The target is the bacterial ribonuclease VapC: MRFLLDTCVLSELLRAVPAQPVVDWIAAQEEVDLCISVLTVGEIHKGAEKVSDPARRTKIRKWLERDLTERFYGRILPIDIQVARVWGTVQAKAEANGRPMPAIDGLIAATAIAHDLTVVTRNTRDMEISGVSLLNPWTS

The starting design is an antibody Fv: VH: QVQLVQSGAEVKKPGASVKVSCKAFGYTFTSYDIHWVRQAPGQGLEWVGWIRPDRGTTKYAQKFQGRVTMTRDTSISTAYMELSRLRSDDTAVYYCARGPVIPFREGLGVWGQGTMVTVSS VL: DIQMTQSPSSVSASVGDRVTIACRASQDILYTNNWYQQRPGKAPQLLIYAAALLHSGVPSRFSGSGSGTDFTLTINSLQPEDFATYYCQQSFDYPYTFGGGTKLEIK

Co-folded model of the target and the binder:
Amino acid sequence: MRFLLDTCVLSELLRAVPAQPVVDWIAAQEEVDLCISVLTVGEIHKGAEKVSDPARRTKIRKWLERDLTERFYGRILPIDIQVARVWGTVQAKAEANGRPMPAIDGLIAATAIAHDLTVVTRNTRDMEISGVSLLNPWTS
Amino acid sequence: QVQLVQSGAEVKKPGASVKVSCKAFGYTFTSYDIHWVRQAPGQGLEWVGWIRPDRGTTKYAQKFQGRVTMTRDTSISTAYMELSRLRSDDTAVYYCARGPVIPFREGLGVWGQGTMVTVSS
Amino acid sequence: DIQMTQSPSSVSASVGDRVTIACRASQDILYTNNWYQQRPGKAPQLLIYAAALLHSGVPSRFSGSGSGTDFTLTINSLQPEDFATYYCQQSFDYPYTFGGGTKLEIK
């Protein structure tokens, strides 16, 4: 595992016509190198429940069962005690520098730091203060 | 360098079973599904099912449920499809194919060369 | 099962022509349509996935469009190697199903 995919990357791949740089970056990777947080599973589920079109809602739910949850079995990273300790450390540093991270972003960064991963996201600026390795596939 | 290499042609009698192999090269075998698709002579394509090699999870088209078994041996990067109680209308080329093209987008981007299975009395 | 209906079943065209092949799903499949090319005696090859995304190495003269139930493969400026059979395929729900094929022949 090398890369922790932020929710915005998965949301992009759910679009009918996703951004080509994101498609190209993902296509260059081995699936075993990709992981996600339990928080990302939760955010995708929340998004699915809000979809008003029944056919699209059904597709997202089926995708979560077979393509997201089952495929990432063993590569869905929990918020455990070790991640929580890392989060405390990085959040305290961010606050001391006057740059507190949003809670979800801080936990994503902490997960990646705890597992020596690069966070793949569109919005690298929200996590920069954590010192986590970051990659933006939209501009790469 | 990414390729799927299938076992050779088979001739079987009605009621027998056939087991076709699909050996993967040039990628991490457990990272992708192996789909099986067949094509009767002069006909179109028919999806049989898939296997996820990491845990051996399978999905079969209902038409084949109870007659098809998909397995794998991860130590040799090989998937298998076994079809039992063969009938003459099971005569087809059987392809293995790797999917998805990218994570979260279905599509069969890499295909084996096909294995002809002939069922005749 | 979701039925995929292709039209036409065959088409004759010349090198340099533009060809359009249609595929209709029996229900809404969003964008989950894929296109394959099969040359005689060969395995199918993926051209287009997710209705409109070009597979790696596929020439830009191939394009796909559509969503919902109606999908189109367009081949601009046909080349000699493009004379083959073309299949659409839905990946919305099991069993995954293919269209009946469109044979593209040289005029």
């Amino acid at each position: 595992m090398r890369f922790l995919l932020d929710t915005c990357v998965l949301s992009e791949l759910l679009r009918a016509v996703p951004a080509q740089p994101v498609v190209d970056w993902i296509a260059a990777q081995e699936e075993v190198d990709l992981c996600i947080s339990v928080l990302t599973v939760g955010e995708i589920h929340k998004g699915a429940e809000k979809v008003s079109d029944p056919a699209r809602r059904t597709k997202i739910r089926k995708w979560l069962e077979r393509d997201l949850t089952e495929r990432f079995y063993g590569r869905i990273l929990p918020i455990d005690i070790q991640v929580a300790r890392v989060w405390g450390t990085v959040q305290a540093k961010a606050e001391a520098n006057g740059r507190p991270m949003p809670a979800i972003d801080g936990l994503i960064a902490a997960t990646a730091i705890a597992h020596d991963l690069t966070v793949v996201t569109r919005n690298t600026r929200d996590m920069e203060i954590s010192g986590v390795s970051l990659l933006n596939p939209w501009t790469s | 360098q990414v390729q799927l290499v299938q076992s050779g042609a088979e001739v079987k009698k009605p009621g027998a079973s056939v087991k076709v192999s699909c050996k993967a090269f040039g990628y991490t075998f457990t990272s992708y599904d192996i789909h099986w698709v067949r094509q009767a002579p002069g006909q179109g394509l028919e999806w049989v099912g898939w296997i996820r090699p990491d845990r051996g999870t399978t999905k079969y088209a209902q038409k084949f449920q109870g007659r098809v078994t998909m397995t794998r041996d991860t130590s040799i990067s090989t998937a298998y499809m076994e079809l039992s109680r063969l009938r003459s209308d099971d005569t087809a080329v059987y392809y293995c194919a790797r999917g998805p093209v990218i994570p979260f987008r279905e599509g069969l981007g890499v295909w084996g060369q096909g294995t002809m299975v002939t069922v005749s009395s | 099962d979701i039925q995929m209906t292709q039209s036409p079943s065959s088409v004759s065209a010349s090198v340099g022509d533009r060809v359009t092949i249609a595929c209709r799903a029996s229900q809404d499949i969003l964008y989950t349509n894929n296109w394959y090319q099969q040359r005689p005696g060969k395995a199918p090859q993926l051209l287009i996935y997710a209705a409109a995304l070009l597979h790696s190495g596929v020439p830009s003269r191939f394009s796909g469009s559509g969503s919902g139930t109606d999908f189109t493969l367009t081949i601009n400026s046909l080349q000699p190697e493009d004379f083959a059979t073309y299949y659409c395929q839905q990946s919305f729900d099991y069993p995954y199903t293919f269209g009946g094929g469109t044979k593209l022949e040289i005029k």

The site is largely helical. VapC residues Leu10, Leu13, Leu14, Trp63, Leu64, Leu68 and Phe72 form a hydrophobic patch, bordered by the charged Lys59, Lys62, Arg66, Asp67, Glu70 and Arg71. Antibody residues are marked heavy or light and numbered sequentially along each chain; unmarked residues belong to VapC. Every structure and binding effect here is computed, not measured.

The first candidate combines heavy S31G, G99S and I102V. Heavy Ser31 grazes Glu30, Glu31 and Val32, heavy Gly99 has no stable contact, and heavy Ile102 rests on Val23, Ile26 and Ala27. Predicted binding is about the same, so the starting design remains the current lead. The valine keeps Ile26 and Ala27, which may be enough to preserve this hydrophobic contact.

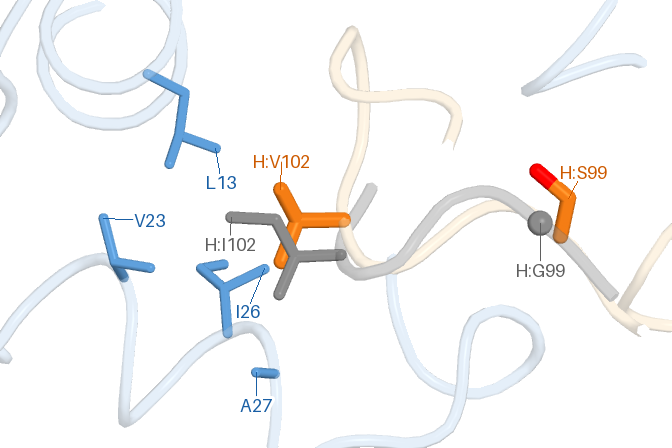
Heavy I102V and G99S with VapC Leu13, Val23, Ile26 and Ala27; old side chains are gray, new ones orange and target residues blue. These views use one predicted model apiece and draw its polar contacts as dashes; some don't hold up in repeat predictions, and the text doesn't count them.

Heavy F104Y and R105L alter neighbors in CDR-H3. Heavy Phe104 sits against Leu10, Leu13, Trp63, Leu68 and Phe72, while heavy Arg105 touches Pro18 and hydrogen-bonds to the backbone of Leu13 and Arg15. The candidate ranks far worse, and no reliable pose emerges. Burying a hydroxyl and removing hydrogen-bond donors are both plausible costs.

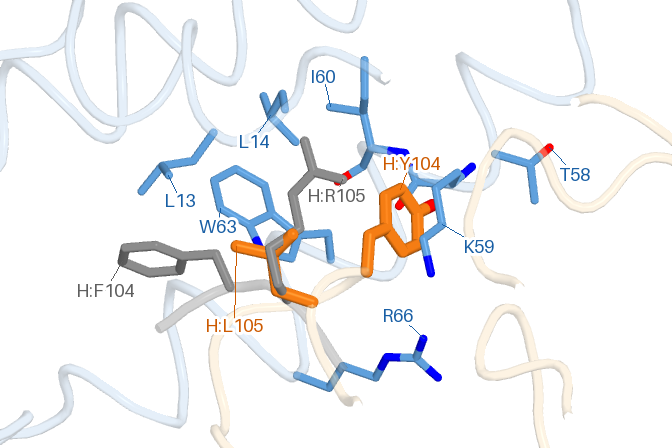
Heavy F104Y and R105L laid onto the earlier pose, with VapC Leu13, Leu14 and Trp63.

Another candidate pairs heavy R52S with F104G. Heavy Arg52 lies against Glu70, near the like charge of Arg71, and heavy Phe104 covers the hydrophobic patch. The modelled interaction gets much weaker. The binding geometry is uncertain, but loss of the ring probably outweighs any relief of repulsion.

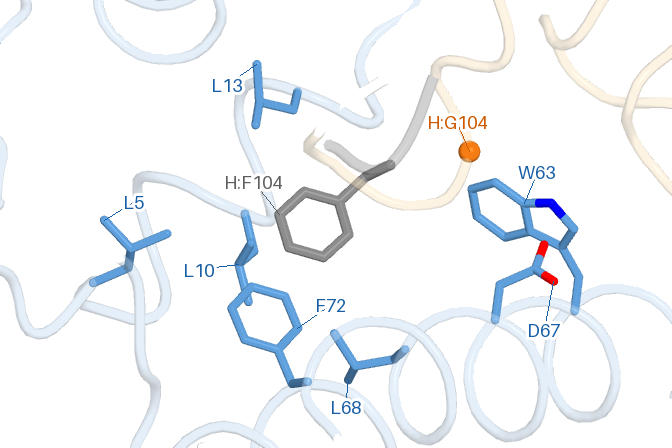
Heavy F104G with VapC Leu10, Leu13, Trp63, Leu68 and Phe72.

Heavy R55F and R105I replace two arginines. The former makes a salt bridge and a backbone hydrogen bond with Glu70 and touches Tyr73; the latter bonds to the Leu13 and Arg15 backbone. The pair is predicted to impair binding severely. There is no dependable pose to inspect, though neither hydrophobic side chain could supply those polar bonds.

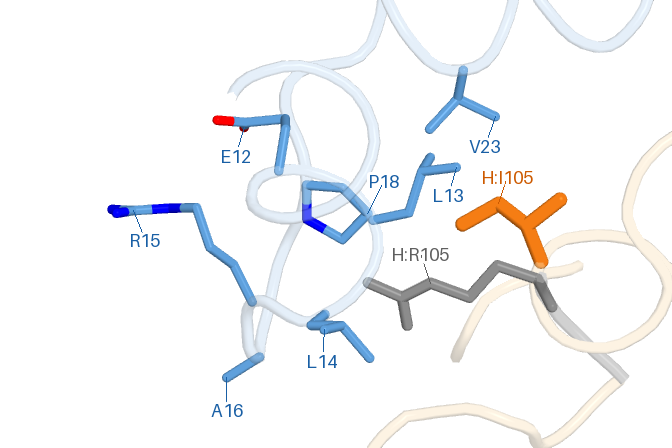
Heavy R105I with VapC Leu13, Arg15 and Pro18.

Heavy R52W and R55L come with light Y31V. Both arginines contact Glu70, and light Tyr31 bonds to the Leu14 backbone while leaning on Arg15 and Ala16. This candidate underperforms badly in silico and cannot be placed with confidence. Removing polar contacts from both chains at once may be responsible.

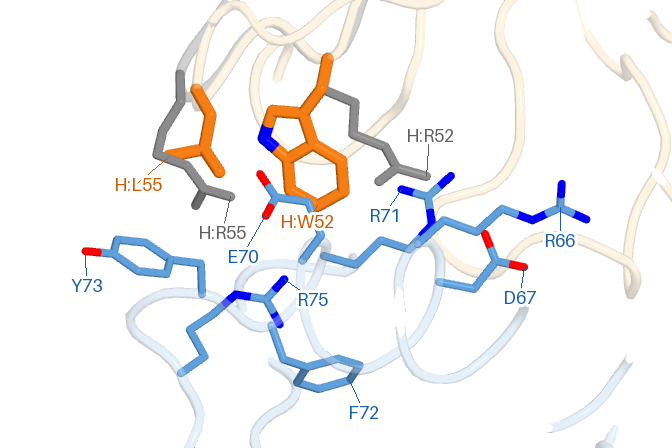
Heavy R52W and R55L laid onto the earlier pose, with VapC Glu70, Arg71 and Tyr73.

Heavy P100G joins light H55Q and F92L, still on the starting design. Heavy Pro100 rests on Arg71, light His55 has no lasting contact, and light Phe92 touches Lys59. Predicted binding is stronger, and all three substitutions enter the current lead. Heavy Gly100 makes a backbone hydrogen bond to Arg71, which loses its salt bridge with heavy Asp33. Light Leu92 keeps Lys59, adds Trp63 and bonds through its backbone to Arg66. Glycine may free the loop to engage Arg71, although its share of the gain cannot be separated.

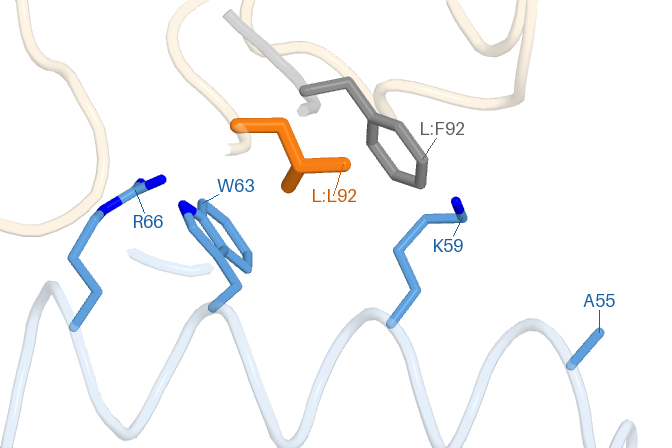
Light F92L with VapC Lys59, Trp63 and Arg66.

The next substitutions are heavy Y32L and E106G. Heavy Tyr32 only brushes Gln29, while heavy Glu106 forms a salt bridge with Arg71 but lies near the negative Asp67. The candidate ranks better and becomes the current lead. Heavy Leu32 and Ser31 now rest on Glu31, and heavy Gly106 has no stable contact. Closer packing and less repulsion from Asp67 may together repay the lost salt bridge.

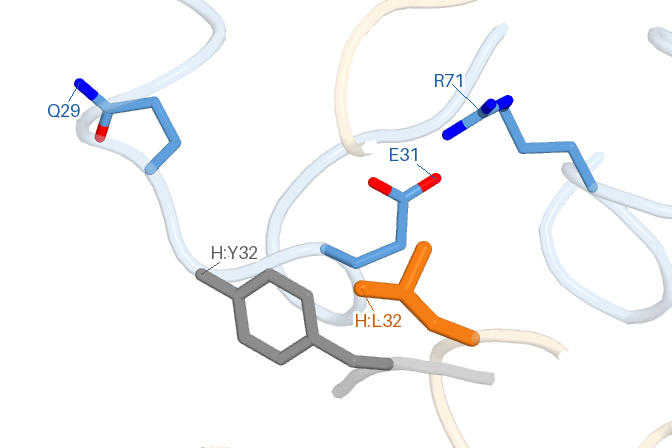
Heavy Y32L with VapC Gln29, Glu31 and Arg71.

Heavy S31R and G100Q are combined with light Y31F. Heavy Ser31 touches Glu31, heavy Gly100 bonds to Arg71, and light Tyr31 bonds to the Leu14 backbone while contacting Ala16 and Trp63. Predicted binding is far weaker. Heavy Arg31 finds the Gln29 backbone, but heavy Gln100 scarcely reaches Arg71, and light Phe31 packs without a hydrogen bond. The two lost bonds, along with lost packing on Glu31, probably exceed the gain.

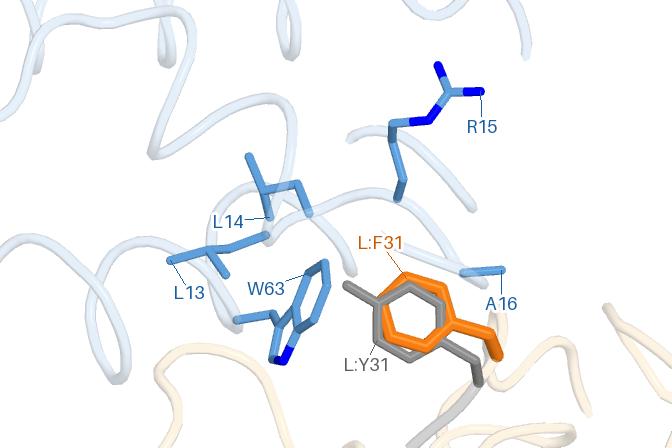
Light Y31F with VapC Leu14, Arg15, Ala16 and Trp63.

Heavy I102L and P103F return to CDR-H3. Heavy Ile102 contacts Val23, Ile26 and Ala27 and makes a backbone bond to Arg71; heavy Pro103 lies against Leu13, Arg71 and Phe72. The result ranks far worse than the current lead. The leucine meets Leu13 and Ile26, and the phenylalanine meets Leu10 and Asp67, while heavy Phe104 loses Leu10. The loop may fit less well, but new salt bridges also appear, and the contacts do not explain so large a drop.

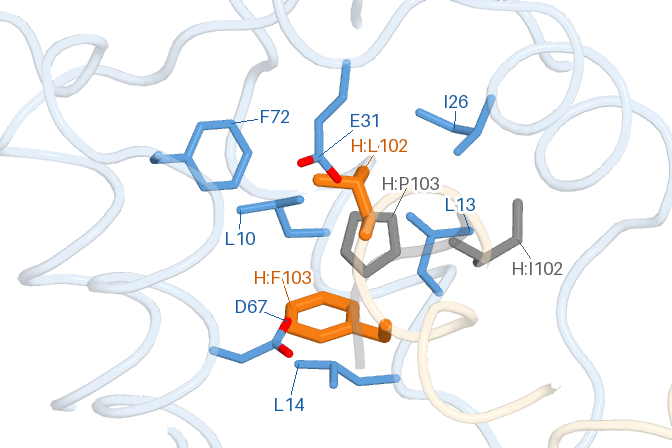
Heavy P103F and I102L with VapC Leu10, Leu13, Ile26 and Asp67.

In the same loop, heavy G100R, P103V and F104M replace the glycine bonded to Arg71, the proline against Leu13, Arg71 and Phe72, and the ring spanning most of the hydrophobic patch. The modelled interaction weakens sharply. The arginine touches Ala27 and lacks the Arg71 bond, the valine meets Leu10 and Phe72, and the methionine retains only Leu14, Trp63 and Leu64. Thinner coverage of the patch and the missing bond are likely contributors.

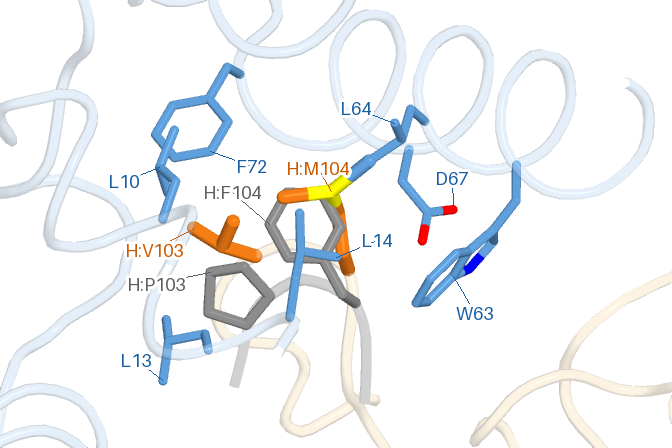
Heavy F104M and P103V with VapC Leu10, Leu14, Trp63, Leu64 and Phe72.

Heavy V101P and P103F are tried with light L53R. Heavy Val101 touches Ala27, heavy Pro103 contacts Leu13, Arg71 and Phe72, and light Leu53 rests on Pro18. The candidate outperforms the current lead in silico and replaces it. The pose shifts: heavy Phe103 lies against Leu10, Leu14, Leu64, Asp67 and Leu68, with backbone bonds to Trp63 and Asp67, and heavy Ile102 moves onto Leu10 and Leu13. The heavy Pro101 backbone bonds to Arg71, while light Arg53 keeps Pro18 and bonds to the Leu13 and Arg15 backbone. Since heavy P103F fares poorly alongside I102L, its value seems to depend on context, perhaps on proline shaping the loop to seat the ring.

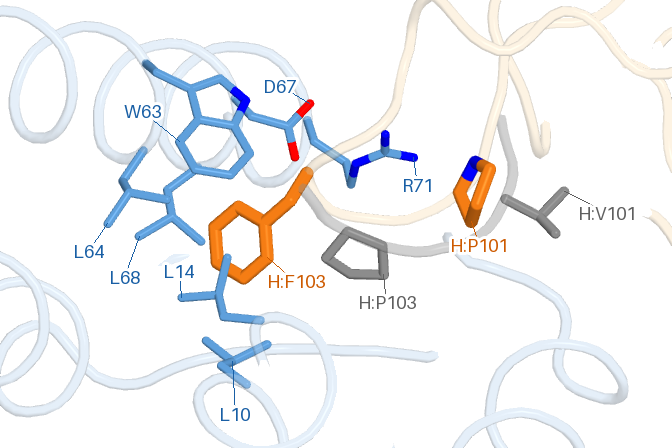
Heavy P103F and V101P with VapC Leu10, Leu14, Trp63, Asp67 and Arg71.

Heavy P101F and I102M accompany light R53D. Heavy Pro101 bonds to Arg71, heavy Ile102 contacts Leu10, Leu13, Arg71 and Phe72, and light Arg53 holds the Leu13 and Arg15 backbone. Together they are predicted to impair binding greatly. The new phenylalanine only skims Arg71, the methionine lies on Val23 and Ala27, and the aspartate has no stable partner. The loop appears to lose its seating, and a carboxylate cannot replace arginine as a donor to backbone carbonyls.

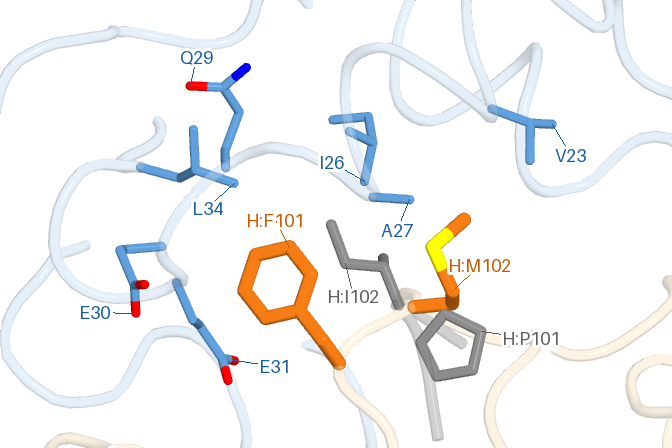
Heavy I102M and P101F with VapC Val23, Ile26 and Ala27.

Heavy R55S and F103Y change an arginine that touches Tyr73 and bonds to its backbone, and the ring lodged among the target's leucines. Predicted binding is much weaker. The serine makes no lasting contact, the tyrosine sits on Leu13 and Ile26, and heavy Pro101 loses its bond to Arg71. The hydroxyl may be unwelcome in the patch, though losing the arginine could also matter.

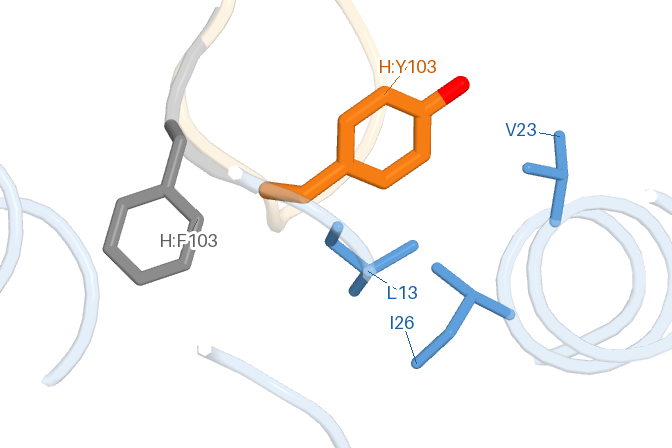
Heavy F103Y with VapC Leu13, Val23 and Ile26, the earlier binder laid onto the new pose.

Heavy F103E is combined with light L92E and D93W. Heavy Phe103 occupies the patch, light Leu92 touches Trp63, and light Asp93 forms salt bridges with Lys62 and Arg66. The candidate ranks far worse, with no trustworthy pose. Placing charges against nonpolar surfaces while removing two salt bridges is a likely explanation.

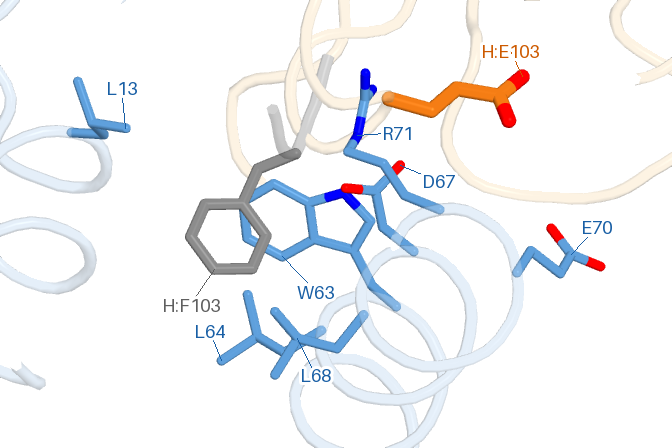
Heavy F103E laid onto the earlier pose, with VapC Trp63, Leu64, Asp67 and Leu68.

The best design carries heavy Y32L, P100G, V101P, P103F and E106G with light L53R, H55Q and F92L. It ranks far better than the start, and its interface is confidently predicted.

Its sequence is: VH: QVQLVQSGAEVKKPGASVKVSCKAFGYTFTSLDIHWVRQAPGQGLEWVGWIRPDRGTTKYAQKFQGRVTMTRDTSISTAYMELSRLRSDDTAVYYCARGGPIFFRGGLGVWGQGTMVTVSS VL: DIQMTQSPSSVSASVGDRVTIACRASQDILYTNNWYQQRPGKAPQLLIYAAARLQSGVPSRFSGSGSGTDFTLTINSLQPEDFATYYCQQSLDYPYTFGGGTKLEIK

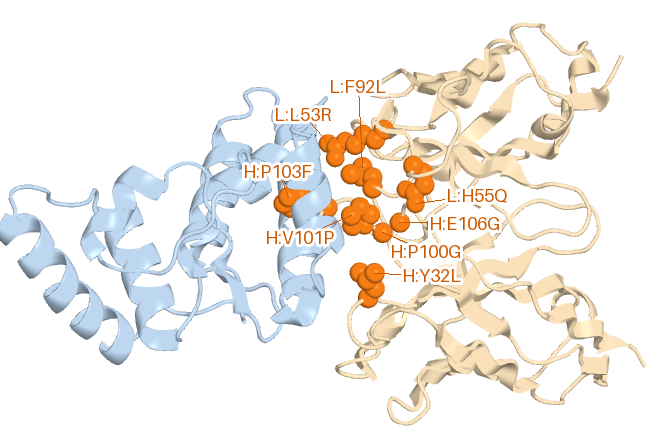
The final complex, with VapC pale blue, the antibody pale orange and side chains that differ from the start as orange spheres.

The predictions favor a CDR-H3 that covers the hydrophobic patch with nonpolar side chains: isoleucine at heavy 102, phenylalanine at heavy 103 among the leucines, and phenylalanine at heavy 104 on Trp63. Glycine and proline at heavy 100 and 101 offer their backbone to Arg71. Around this core, the favored residues are donors to the target backbone at light Tyr31, light Arg53, heavy Arg52 and heavy Arg55, leucines at heavy 32 and light 92, and complementary charges, with light Asp93 facing Lys62 and Arg66 and heavy Arg105 facing Asp67 and Glu70. The predictions disfavor hydroxyls or charges in the patch, long side chains at heavy 100, and removal of the surrounding hydrogen bonds. Because every candidate changes several residues, these preferences describe combinations more securely than single positions.